# Mutating a minibinder against a type I restriction enzyme R protein domain

The target is a Hyphomicrobiales protein annotated as containing a type I restriction enzyme R protein N-terminal domain; this sequence may cover only one domain.

Target sequence: MANDVTVSSGRKQSEQQAALQVQETLAAHFPDYTVETGKSLLYKIEVDPSGQLSHESAASPMRGQNAFQTDILITKDSIPLVVIELKSGSFTSHDVITYSFKAARHKQIYPYLRYGFVVVGLDGLGRRFVTHNEGFDFAMALPDSTTIETDLVALVRRQIAGAEILCDLMRSDRIKILRYEETVEIDR

Starting binder, a 63-residue minibinder with two helices: MKEEVRAMLREARRHDAYVLALLRAARRTKNPLRRHAYLFRARRLNRQFWRKEERFLEWLESQ

Co-folded model of the target and the binder:
């Protein structure tokens, strides 16, 4: 039968393939940024012996207690701007809760960070994304990898712009937010 | 499980805010003994919370 035991192994390969396709497409559309797979990002504050906060860039690999590996990390000048966590085919409430915890923790270090949840091979996100989202700033379901360029690039462009604006806010106490909102699109 | 994540995130925010407040106090004081006391407390609380968070992450990822 065409339904074989390798579906779960193919799913991990499918997620790796999706991550590479997303990375390649985003890098091509955002040449002034660095788009990487599998890079670690800090999630804990750390006080060194002299009382300084340890601020490690997204490009500095830390393992174990201090950093989580990200599926897609977009940086500029070593400043992390956007994280995308990827799933292939489906997701669970556990996925949303677990990544939301990680996203919320990353934002303790990088309050301006935009954190996304993207599922390739799915026609839409259901109600459980809304009820279990504790940390994502954006999300998208892509029916297949061909929609990465047509749909995801535009969303990521807005998220990069938002992250850079929030970075400017973090650097100046004279800048104020006039509007902060989300857009939700549904299938009708 | 969602409730446990929300509770841990609330606790983490409280913890981080308190540690950062201790660091601000350490930076403001002109008294070197007070500065060291603030830093010692901040680092001790920070390490204690890390152990709690690590146990939580083990539980969370094992689900």
């Amino acid at each position: 039968m065409a339904n074989d035991v390798t579906v779960s192994s193919g799913r991990k390969q499918s997620e790796q393939q999706a991550a590479l396709q997303v990375q390649e497409t985003l890098a091509a559309h955002f040449p002034d940024y660095t788009v990487e797979t599998g890079k670690s990002l800090l999630y804990k504050i750390e006080v060194d012996p002299s009382g300084q906060l340890s601020h490690e860039s997204a490009a500095s690999p830390m393992r174990g207690q201090n950093a989580f590996q990200t599926d897609i990390l977009i940086t500029k000048d070593s400043i992390p701007l956007v994280v995308i966590e990827l799933k292939s085919g489906s997701f669970t409430s556990h996925d949303v809760i677990t990544y939301s915890f990680k996203a919320a923790r990353h934002k303790q270090i990088y309050p301006y960070l935009r954190y996304g949840f993207v599922v390739v091979g799915l026609d839409g996100l259901g109600r459980r994304f809304v009820t279990h989202n504790e940390g994502f700033d954006f999300a998208m379901a892509l029916p297949d990898s061909t929609t990465i360029e047509t749909d995801l690039v535009a969303l990521v462009r807005r998220q990069i712009a938002g992250a850079e604006i929030l970075c400017d806010l973090m650097r100046s106490d004279r800048i104020k937010i006039l509007r902060y909102e989300e857009t939700v699109e549904i299938d009708r | 499980m969602k409730e446990e994540v929300r509770a841990m995130l609330r606790e983490a925010r409280r913890h981080d805010a308190y540690v950062l407040a201790l660091l601000r106090a350490a930076r403001r004081t002109k008294n070197p003994l007070r500065r060291h006391a603030y830093l010692f407390r901040a680092r001790r609380l920070n390490r204690q919370f890390w152990r709690k968070e690590e146990r939580f992450l083990e539980w969370l990822e094992s689900q």

The site comprised a helical face of the target, including F101 and R105, and a loop running from Y43 to L53. All structures and binding effects here were computed, not measured.

Each mutant was made from and compared with the best design so far, called the parent. Mutated residues belong to the binder, and the residues they touched belong to the target.

## W50D

Binder W50 lay against target K44, E46 and N66 and hydrogen-bonded to the I45 backbone. Mutation to aspartate diminished predicted binding. D50 formed a salt bridge with K44, which apparently did not repay the lost aromatic packing in this parent.

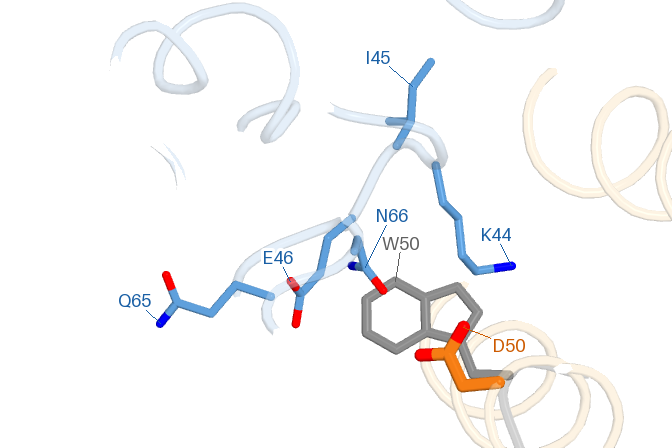
W50D beside target K44, I45, E46 and N66, with the old side chain gray, the new one orange and target residues blue. The close-ups each come from a single predicted structure, whose polar contacts are dashed; the description keeps to bonds found in a majority of the models.

## V5F

Binder V5 rested on target I97 and F101. Next to the parent, V5F was predicted to bind far worse. No reliable complex emerged, so crowding by the larger ring is only a guess.

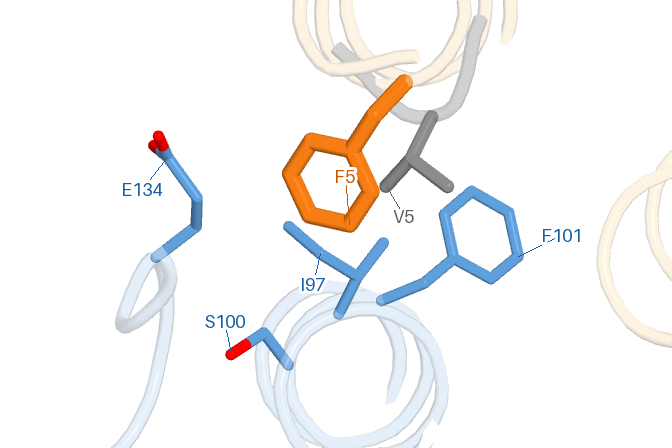
V5F with target I97 and F101.

## K2R, L57V and L60K

K2 touched target H132 and bonded to the T131 backbone. L57 contacted Y43, F68 and F101, while L60 contacted H94, T98 and F101. This mutant was a far weaker predicted binder and could not be placed confidently. Shrinking one leucine and charging another may have spoiled the nonpolar cover over F101, though no mutation was tested alone.

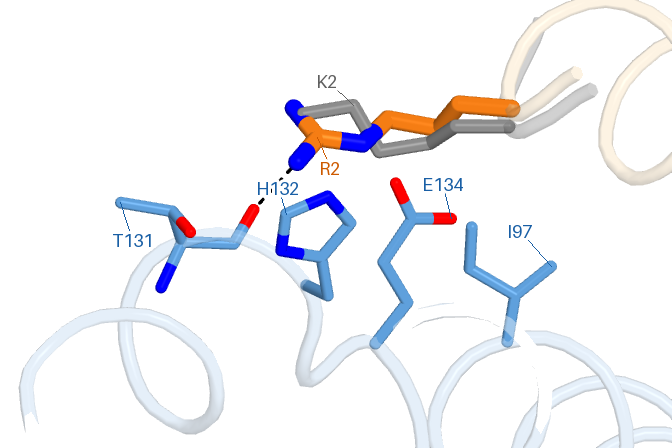
K2R with target T131 and H132.

## D16W

D16, in the first helix, touched target I45 and paired with R105. With tryptophan there, predicted binding went up, and this mutant became the parent. W16 kept the I45 contact without the salt bridge, and binder N46 gained hydrogen bonds to the I45 and V47 backbone. A neutral residue may suit the nonpolar I45 better than an acid does.

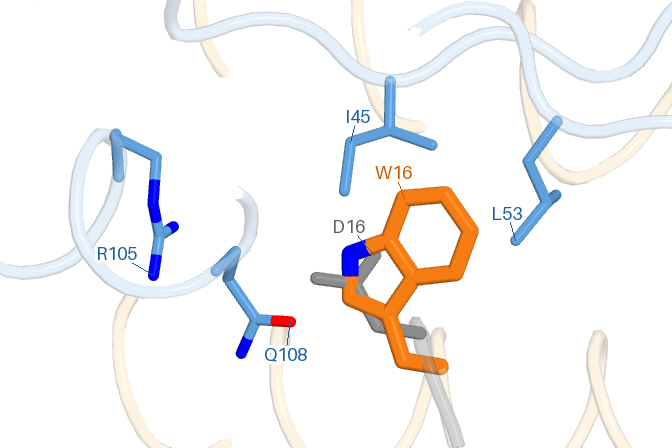
D16W with target I45 and R105.

## M8H, H15N and E61D

M8 grazed target F101, H15 had no steady partner, and E61 formed a salt bridge with K102. Together the mutations seemed to hurt modelled binding. H8 leaned on F101 and N15 stayed uninvolved, but the shorter D61 lost K102, one possible cause.

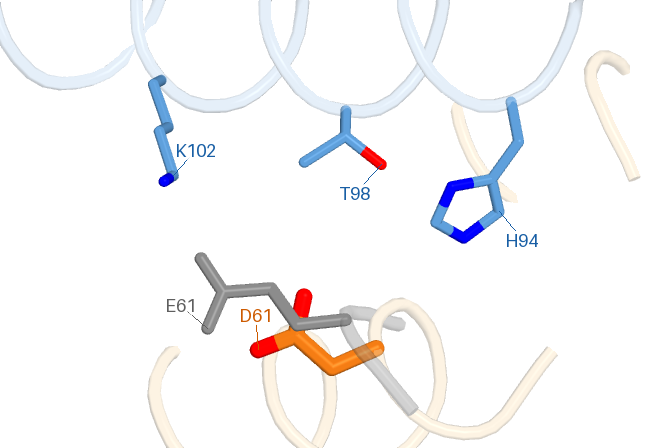
E61D with target H94, T98 and K102.

## L23V

L23, in the first helix, sat against target V47 and G51. Valine preserved predicted binding, and the parent was kept. V23 touched V47 and L53, suggesting that a smaller nonpolar side chain was enough.

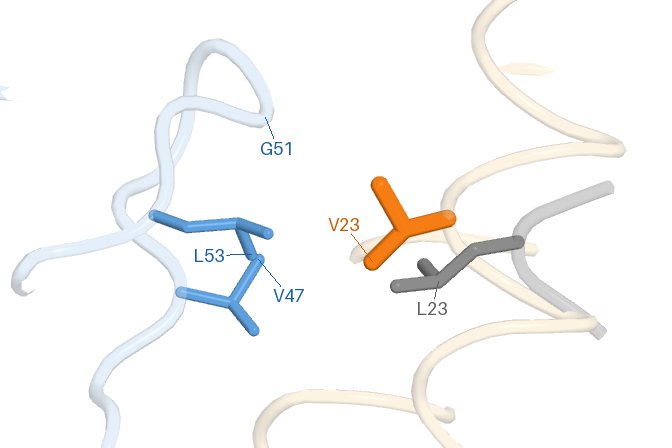
L23V with target V47, G51 and L53.

## L23F

The same leucine, beside target V47 and G51, next became phenylalanine. This mutant was predicted to bind far worse than the parent. F23 touched G51 and L53, but both it and binder N46 lost V47. The ring was probably too bulky for a space that accepted leucine or valine.

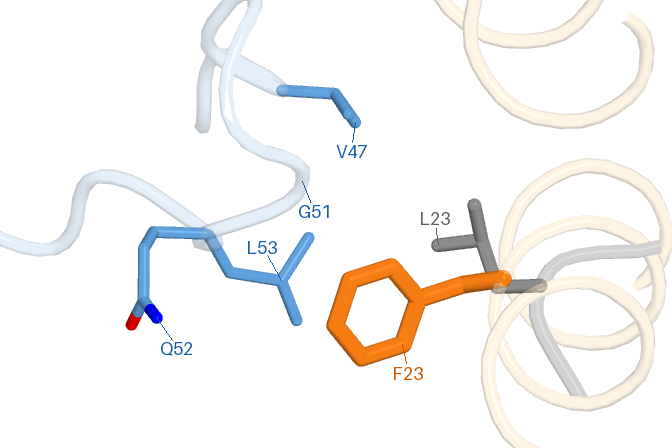
L23F with target V47, G51 and L53.

## L23V, W50D and E61D

In this parent, L23 touched target V47 and G51, W50 covered Y43, K44, I45 and R105, and E61 paired with K102. The mutant was essentially no different in predicted binding and was not kept. V23 reached L53, D50 paired with K44 but sat near the like-charged E46, and D61 lost K102. Evidently both W50 and the K102 bridge could be spared in this combination.

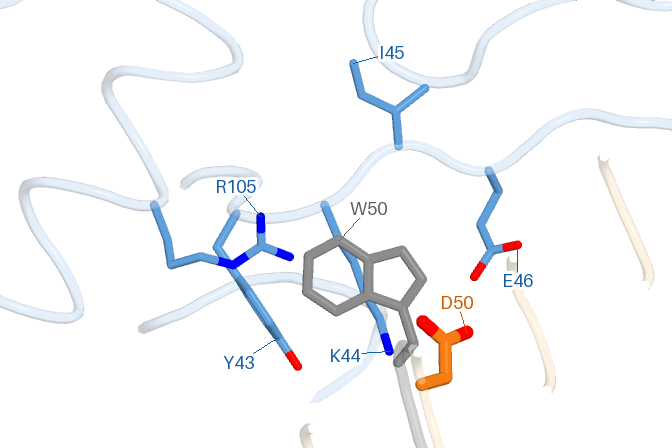
W50D with target Y43, K44, I45, E46 and R105.

## E54Q

E54, in the second helix, formed a salt bridge with target K44. With glutamine, predicted binding stayed about level, so the parent remained. Q54 only brushed Y43, suggesting that the lost bridge had contributed little.

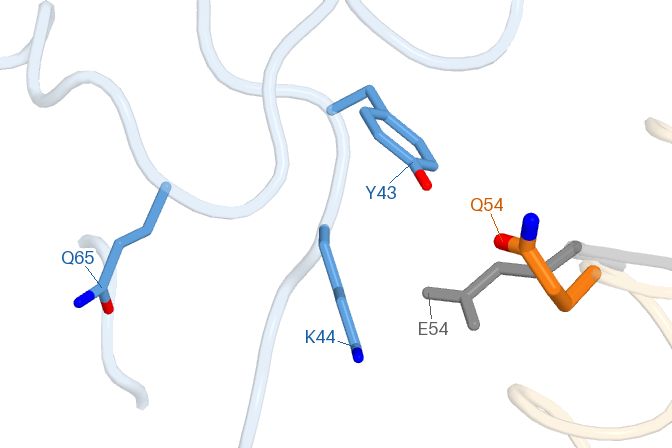
E54Q with target Y43 and K44.

## W16Q, L23V and W50D

W16 rested on target I45, L23 on V47 and G51, and W50 on Y43, K44, I45 and R105. This combination seemed to help computed binding and became the parent. Q16 kept I45 and added a hydrogen bond to the Q108 backbone, V23 touched V47 and L53, and D50 paired with K44.

Glutamine's amide can bond to backbone without bringing a charge, which may explain the gain. However, the earlier mutant with V23 and D50 also differed at position 61, so W16Q was not isolated.

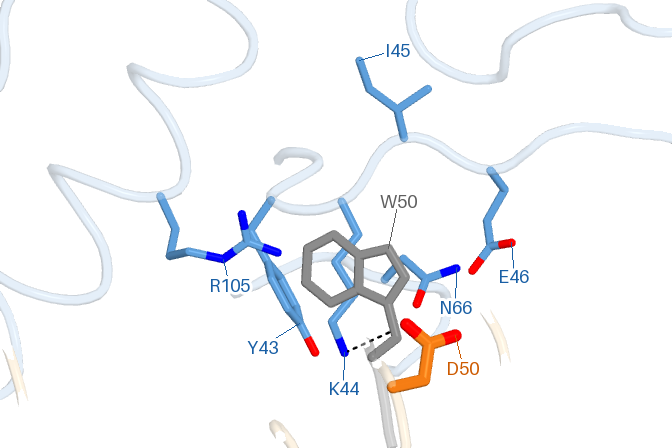
W50D with target Y43, K44, I45, E46 and R105.

## A12E, V19L and R43D

A12 touched target R105 and V19 grazed V47. Binder R43 lay along V47, D48 and P49, bonding to the V47 backbone. The mutations greatly diminished predicted binding. E12 paired with R105 and L19 reached I45, but D43 almost left the loop. A short acid near target D48 plausibly cost more than the new contacts returned.

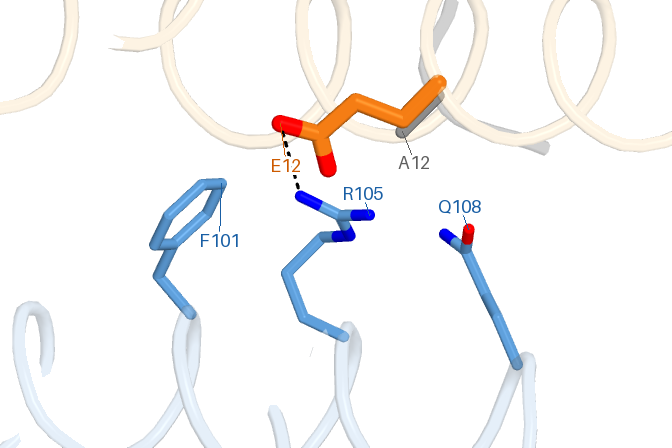
A12E with target F101 and R105.

## R6M, E53Y and F56Y

R6 paired with target E134, E53 touched Y43 and paired with K44 and R105, and F56 rested on F101. Next to the parent, this mutant was expected to bind far worse. M6 and Y56 kept their neighbours, and Y53 hydrogen-bonded to R105, but the salt bridges at positions 6 and 53 vanished, a likely source of the drop.

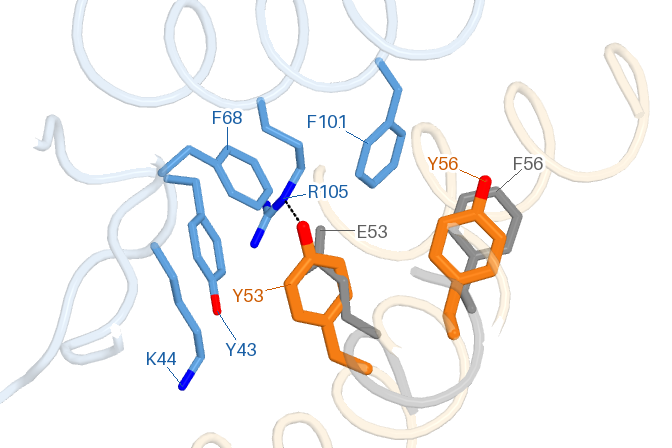
E53Y and F56Y with target Y43, K44, F101 and R105.

## V5I, L20R and V23L

V5 touched target F101, L20 touched I45 and L53, and V23 touched V47 and L53. The mutant was a far weaker predicted binder. I5 added I97 and L23 kept both partners, while R20 lost L53 and binder Q16 lost I45. Since leucine had served at position 23 before, a charge on this nonpolar patch is the likelier culprit, although V5I cannot be excluded.

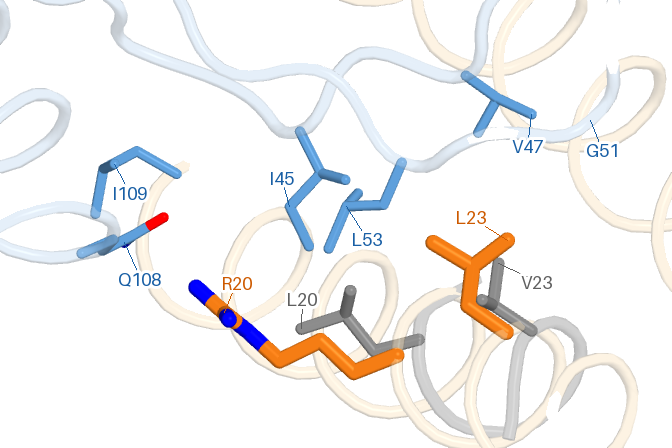
V23L and L20R with target I45, V47 and L53.

## R13W, R27K and L60F

R13 touched target Q108, R27 bonded to the G51 backbone and paired with E56, and L60 contacted H94, T98 and F101. With these mutations, predicted binding went down. W13 kept Q108, but K27 lost both polar links, F60 lost its backbone bond to H94, and binder E61 lost K102. Any of these losses could have mattered.

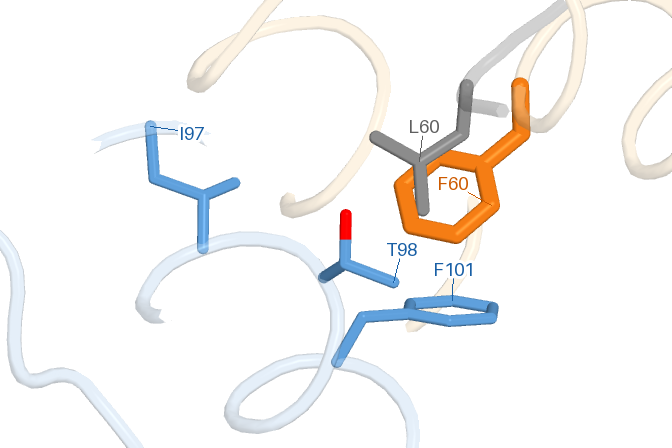
L60F with target T98 and F101.

## K2R, R27F and N46D

K2 touched target I97 and bonded to the T131 backbone, R27 held G51 and E56, and N46 bonded to the I45 backbone. The set seemed to hurt predicted binding severely, leaving no trustworthy structure. Phenylalanine and aspartate side chains cannot donate hydrogen bonds as their predecessors could, but the cause stayed unresolved.

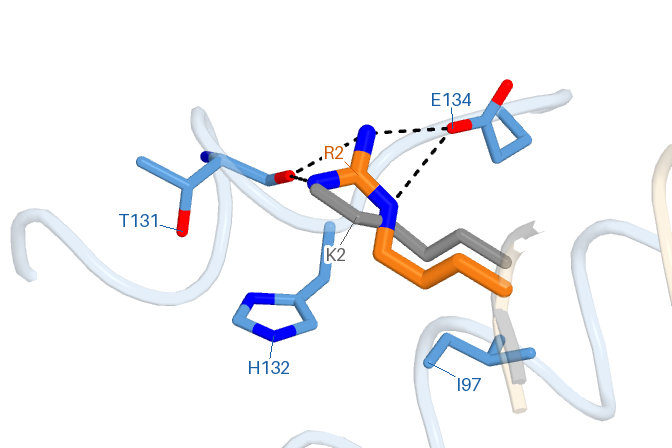
K2R with target I97 and T131.

## L9S, V19L and L39D

L9 nestled against target F101, A104 and R105, V19 grazed V47, and L39 lay on S50 and G51. Predicted binding was greatly diminished, and the binder's placement was uncertain. Replacing two leucines with small polar residues may have removed packing from both parts of the site.

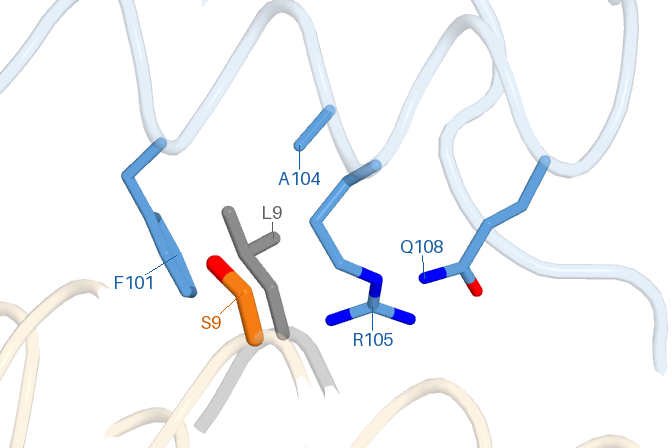
L9S with target F101, A104 and R105.

## E53M

Binder E53 touched target Y43 and bridged K44 and R105. Next to the parent, E53M was predicted to bind far worse. M53 lay against F101 and R105 but could not pair with either positive charge. This lone mutation suggests that the acid mattered, consistent with the earlier tyrosine mutant.

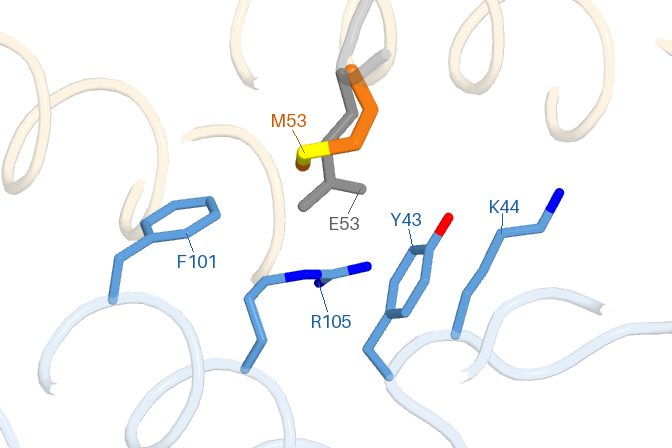
E53M with target Y43, K44, F101 and R105.

## L9Q

L9 touched target F101, A104 and R105 and made a backbone hydrogen bond to Q108. L9Q was a weaker predicted binder than the parent. Q9 kept only F101 and A104, and binder E53 lost its bridge to K44. Like serine, a polar amide probably suited this nonpolar spot poorly.

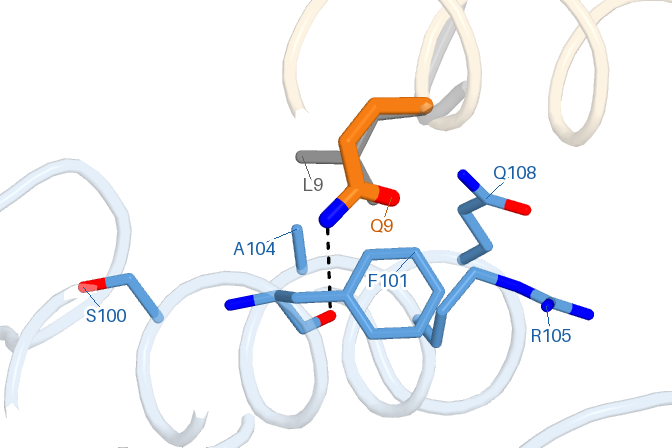
L9Q with target F101, A104 and R105.

## The final design

The best design came from the W16Q, L23V and W50D mutant, and so differed from the start by D16Q, L23V and W50D. It was predicted to bind far better than the starting binder, with a confidently modelled interface.

Final sequence: MKEEVRAMLREARRHQAYVLALVRAARRTKNPLRRHAYLFRARRLNRQFDRKEERFLEWLESQ

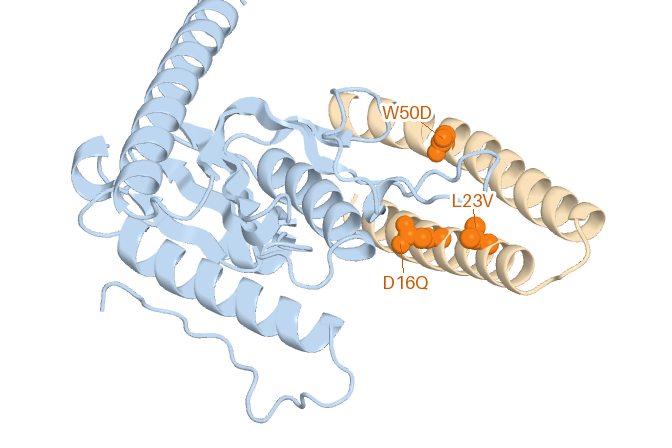
The final complex, with the target pale blue, the binder pale orange and side chains that differ from the start as orange spheres.

## What this target wants

The predictions favor nonpolar cover over target F101 from binder V5, L9, F56, L57 and L60, and an acid at binder position 53 between target K44 and R105. Along the target loop, they favor leucine at binder position 20, valine or leucine at 23, and a neutral residue at 16, with glutamine in the best design. Aspartate at 50 cost predicted binding alone but was accepted in combination.

Binder R27, R43 and N46, which bonded to the loop's backbone, look worth keeping, as does R6 opposite target E134, though these were changed only in groups. The predictions argue against phenylalanine at binder positions 5 and 23, polar residues at 9, loss of the charge at 53 and, more tentatively, new charges at 20, 39 and 60.